# Mutants of a minibinder against a DUF7344 domain-containing protein

The target is a DUF7344 domain-containing protein.

Target sequence: MGKTSSTFDSILDLCRDQHRRIVLATLAAEQRSVTLHDLTQSVLKYNHQTAPAKASEDVLTEIRRSLHHKHLPKLASAGLVTYDPDRRVVEPTEQFEQAQPTVSTILDADPTLETPVEL

Starting binder sequence: LRLNPVKKIINGHIYYYLYYSLETGEVIRDPGFPDPEPGELEVFIRVNPQKGDLHEAFIFDDYGNLLFETSSFSLEEVLEDVAAFLEAQ

All structures and changes in binding described here are computed predictions, not measurements.

1. D35S/R46L/E69P is predicted to weaken binding. In the starting binder, Asp35 forms salt bridges with target Arg20 and Lys74, Arg46 pairs with target Asp86 while lying against Pro85, and Glu69 pairs with target Arg65. The mutant cannot be placed reliably on the target, so its contacts are unknown. Losing complementary charges is a likely cost, and proline may also disturb the strand at position 69, but these effects cannot be separated. The starting design remains the incumbent.

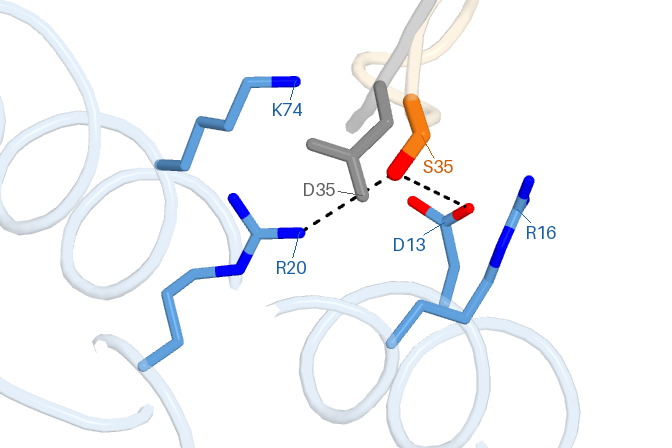
D35S near target Asp13, Arg16, Arg20 and Lys74, with the old side chain gray, the new one orange and the target residues blue. Dashes in these pictures mark polar contacts in a single prediction; a bond that most other predictions lack is treated as absent in the text.

2. R29L/F44I makes the design a far stronger binder in the model. Binder position 29, in a loop, has no persistent contact with the target as arginine or leucine. On the fourth strand, Phe44 only grazes target His69 and Lys70, whereas Ile44 settles against Lys70. A β-branched side chain suits a strand and may fit the lysine's aliphatic stem better than a ring does, although an indirect contribution from Leu29 cannot be excluded. Both mutations are carried forward in the new incumbent.

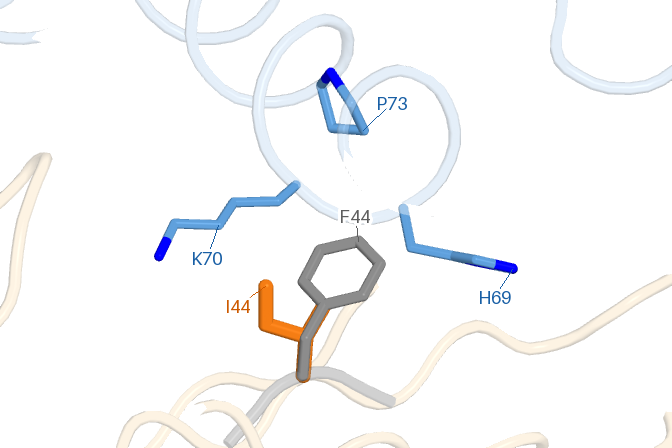
F44I with target His69, Lys70 and Pro73.

3. Under P49R, predicted binding to the target is worse. Binder Pro49 sits in a loop and just brushes target Asp86, while Arg49 finds no lasting partner despite its complementary charge. Elsewhere, binder Pro34 loses contact with target Leu14. The proline may help shape the loop in this background, but the contacts offer little further explanation. The mutation is set aside.

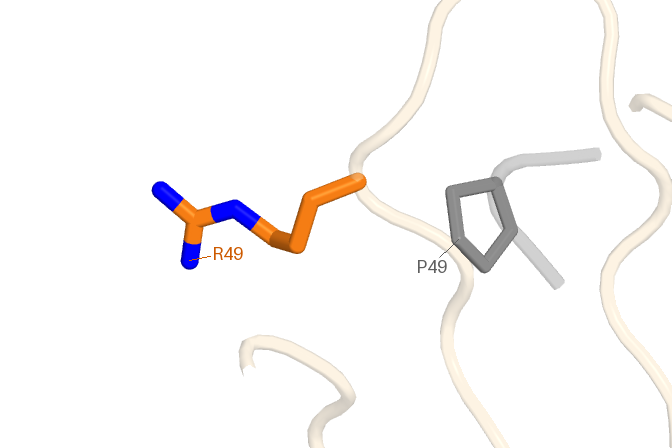
P49R, with the old binder laid onto the new pose and no target residue close enough to draw.

4. I10V leaves the binder's modelled hold on the target much looser than the incumbent's. Ile10, on the binder's first strand, rests against a helical patch formed by target Pro73, Ala76 and Ser77. Valine still meets Ala76 and Ser77 but no longer reaches Pro73, and a new contact between binder Leu66 and target Arg65 does not compensate. So large a penalty for removing one carbon suggests that this patch needs to be filled closely. Ile10 stays.

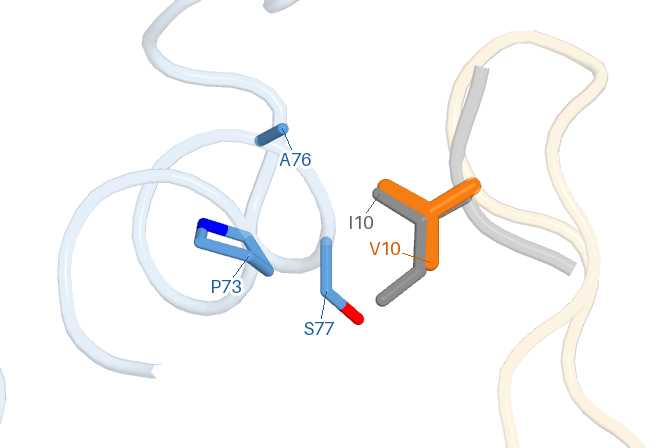
I10V with target Pro73, Ala76 and Ser77.

5. With E37L/L66F, the binder is predicted to bind about as tightly as before. Its loop position 37 does not engage the target with either side chain. Phe66 lies against target Arg65, which Leu66 only skims, and binder Phe60 also gains contact with that arginine, but the salt bridge from binder Glu69 to it disappears. Better packing and a lost ion pair may roughly cancel. Neither mutation is kept.

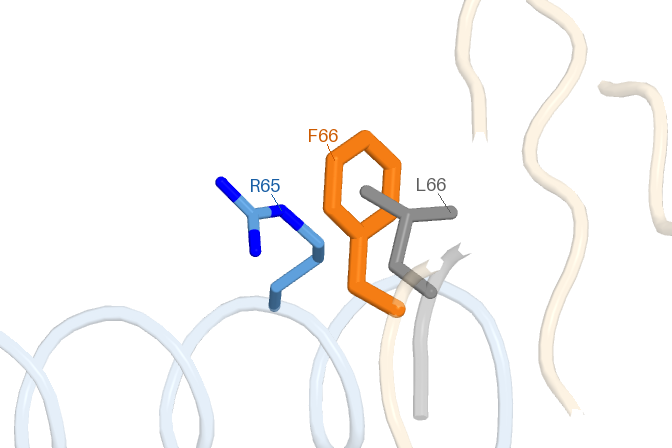
L66F with target Arg65.

6. I10T/D35A greatly weakens predicted binding. In the incumbent, Ile10 covers target Pro73, Ala76 and Ser77, and Asp35 pairs with target Arg20 and Lys74. The mutant has no dependable bound arrangement to compare. Threonine is shorter and more polar than isoleucine, and alanine cannot form a salt bridge, so either mutation or both could be responsible. The incumbent stands.

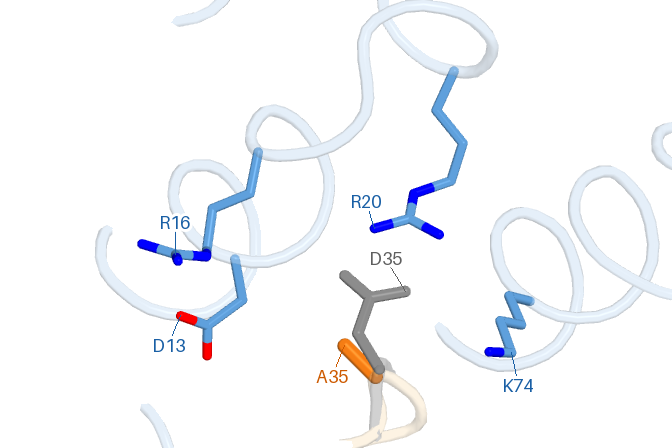
D35A, with the mutant laid onto the earlier design's pose, near target Asp13, Arg16, Arg20 and Lys74.

7. Q50S gives a roughly equally good binder in the model. Gln50, in a binder loop, leans against target Asp86, and Ser50 hydrogen-bonds to the same residue. The exchange seems to be an even one, perhaps because a hydrogen bond here has to compete with water. The incumbent keeps Gln50.

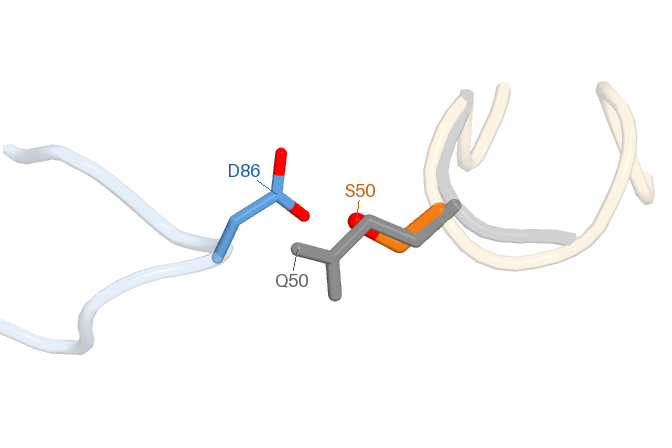
Q50S with target Asp86.

8. Under P49R/Q50V/L66F, computed binding is better. Binder Arg49 gives up proline's glancing contact with target Asp86, while Val50 touches Asp86 as glutamine does in the incumbent. Binder Phe66 and Phe58 both close in on target Arg65, which loses its salt bridge to binder Glu69. Since P49R alone is unfavorable and L66F is neutral alongside E37L, it is tempting to credit Val50. No mutant isolates that change, however, and the gain may depend on the combination. All three mutations pass into the new incumbent.

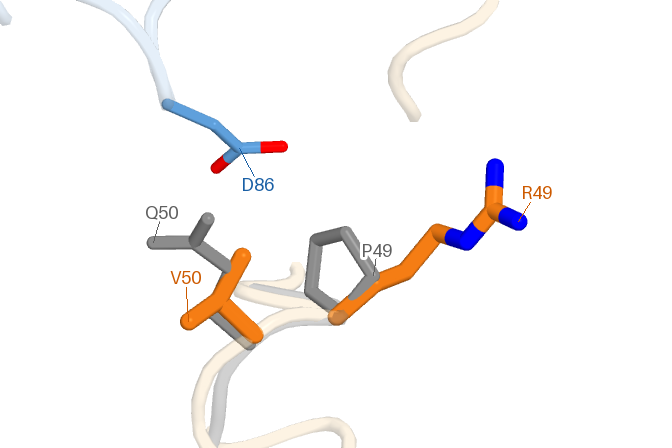
Q50V and P49R with target Asp86.

9. F58W loosens the binder's predicted hold relative to the incumbent. Phe58, on the fifth strand, contacts target Arg65 and His69. Tryptophan keeps those contacts and adds a hydrogen bond to His69, and binder Phe60 picks up target Ser66. These gains do not explain the result; the larger indole may simply be harder to accommodate. Phe58 is retained.

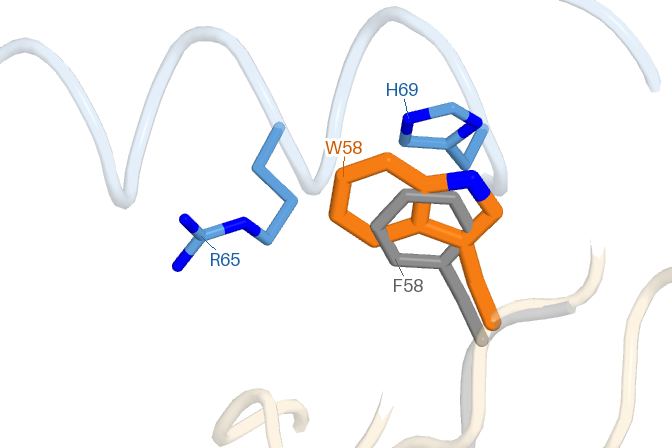
F58W with target Arg65 and His69.

10. With V50H, the binder is expected to bind less tightly. His50 preserves valine's contact with target Asp86 and adds a hydrogen bond to it, but in another loop binder Phe33 no longer rests against target Lys74. Accommodating the imidazole may shift the binder enough to cost more than the new bond returns. Val50 stays.

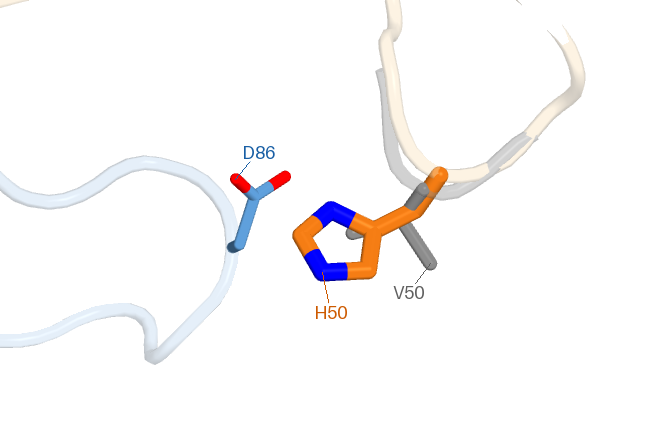
V50H with target Asp86.

11. D35N/I44K/F66R sharply weakens modelled binding. The incumbent's Asp35 forms salt bridges with target Arg20, Lys70 and Lys74, its Ile44 touches Lys70, and its Phe66 lies against target Arg65. No trustworthy complex emerges for the mutant. Each mutation makes the binder more positive opposite basic target residues, so electrostatic mismatch is a reasonable inference, although the share of each is unknown. None is carried forward.

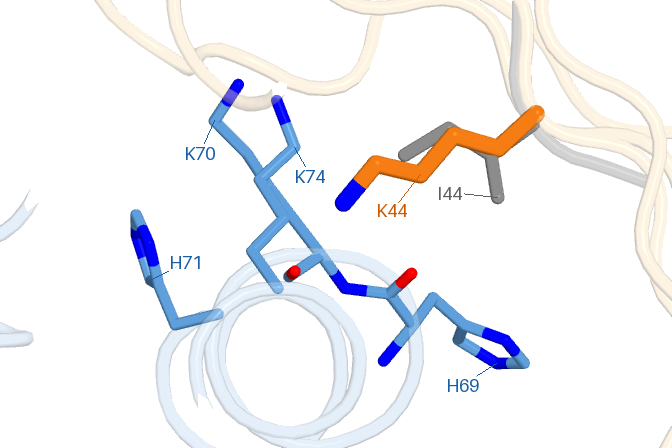
I44K, with the mutant laid onto the earlier design's pose, near target His69, Lys70, His71 and Lys74.

12. H55F leaves the design about as good a binder, by prediction. Position 55 is on the binder's fifth strand, like Phe58, but neither histidine nor phenylalanine makes sustained contact with the target. That probably explains why exchanging a polar ring for a nonpolar one matters so little. The incumbent is unchanged.

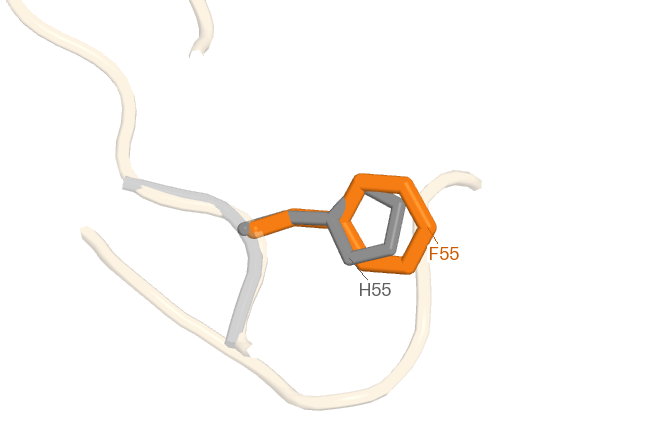
H55F, with no target residue close enough to draw.

13. Under P31E, predicted binding to the target is better. Neither Pro31 nor Glu31 engages the target consistently, and the differences appear elsewhere. Binder Lys8 now touches and hydrogen-bonds to target Ser77, and binder Phe33 reaches target Pro73, while binder Pro34 lets go of target Asp13 and Leu14. Removing the proline may allow this loop to settle differently, and the added negative charge may suit the basic target surface at a distance. The mutant becomes the incumbent.

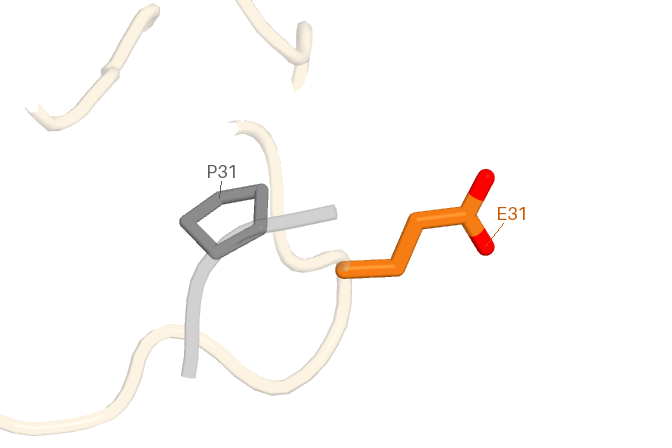
P31E, with the old binder laid onto the new pose and no target residue near enough to show.

14. V50R/F66Y leaves the computed hold on the target about as it is. Binder Arg50 keeps valine's contact with target Asp86 and adds a salt bridge, and Tyr66 sits against target Arg65 as phenylalanine does. Meanwhile the hydrogen bond from binder Lys8 to target Ser77 is lost. That loss, or the cost of ordering a long side chain, may offset the new ion pair. Neither mutation is adopted.

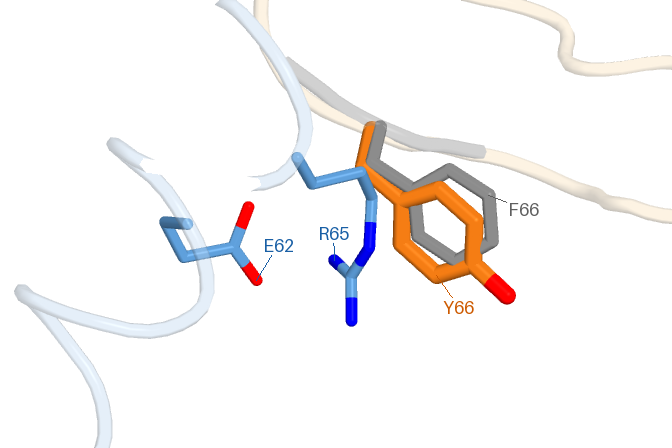
F66Y with target Glu62 and Arg65.

15. With F58H/F66E, the binder appears in the model to bind about as tightly. Its His58 keeps the contact with target His69 and adds a hydrogen bond, but gives up Phe58's contact with target Arg65. Binder Glu66 replaces aromatic packing against Arg65 with a salt bridge, and binder Glu69 pairs with that arginine again. Arg65 thus seems about equally well served by rings or carboxylates. The incumbent keeps both phenylalanines.

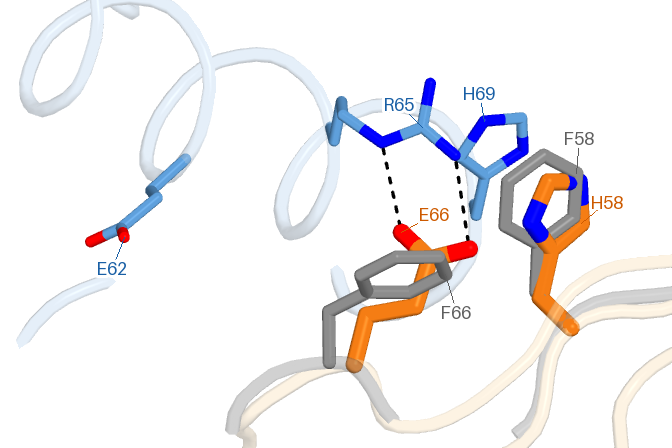
F58H and F66E with target Glu62, Arg65 and His69.

16. I10L/H13Y/F66W is predicted to weaken binding severely. Binder Leu10 retains target Pro73 and Ala76 but loses Ser77, which binder Phe33 now touches. Tyr13 meets target Pro85 as histidine does. Trp66 keeps target Arg65 and extends to His69, while binder Phe58 loses Arg65 and binder Asn11 loses target Thr82. Given the result of I10V, the altered shape at position 10 is a plausible cause, but the two larger rings may contribute. The mutant is not kept.

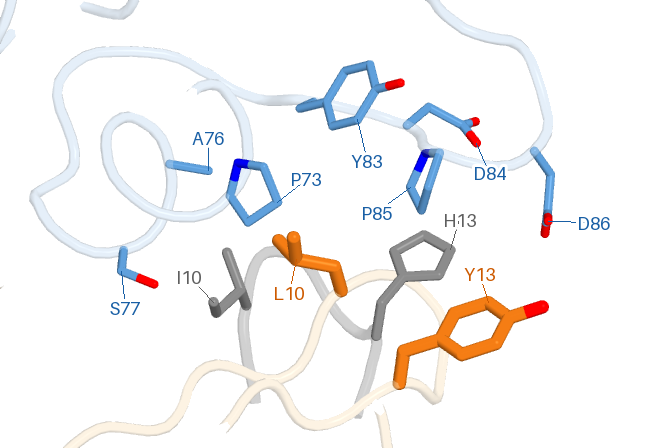
I10L and H13Y with target Pro73, Ala76, Ser77 and Tyr83 through Asp86.

The best design overall is mutant 13, which carries R29L/P31E/F44I/P49R/Q50V/L66F relative to the start. It is predicted to bind far better than the starting design, and its interface is modelled with confidence.

Final binder sequence: LRLNPVKKIINGHIYYYLYYSLETGEVILDEGFPDPEPGELEVIIRVNRVKGDLHEAFIFDDYGNFLFETSSFSLEEVLEDVAAFLEAQ

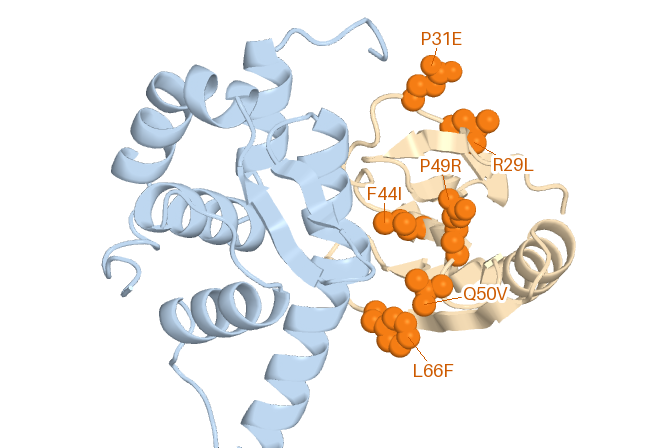
The whole final complex, with the target pale blue, the binder pale orange and the side chains that differ from the start as orange spheres.

Against this target, the predictions favor close nonpolar packing along the helical surface from Arg65 to Ser77. The clearest preference is for isoleucine at binder position 10, spanning target Pro73, Ala76 and Ser77, with binder Lys8, Tyr15 and Phe33 sharing that patch. Binder Ile44 and Phe60 cover target Lys70. Around target Arg65 and His69 there is more freedom, as binder positions 58 and 66 do about equally well as two phenylalanines or as histidine and glutamate.

The predictions also favor complementary charge. In the best design, Asp35 pairs with target Arg20, Glu42 with target Lys70 and Lys74, and Arg46 with target Asp86. The target's strand and adjoining loop are further held by binder Asn11, at Thr82 and the backbone of Tyr83, and by binder His13 and Val50, at Pro85 and Asp86 respectively. Glutamate is preferred to proline at binder position 31 even without a direct contact.

The changes to avoid, on these predictions, are shortening or reshaping binder Ile10 and introducing tryptophan at 58 or histidine at 50, where an added hydrogen bond comes with weaker computed binding. Removing binder Asp35 or placing positive side chains opposite target Arg65 and Lys70 also looks unfavorable, although that evidence comes only from combined mutations.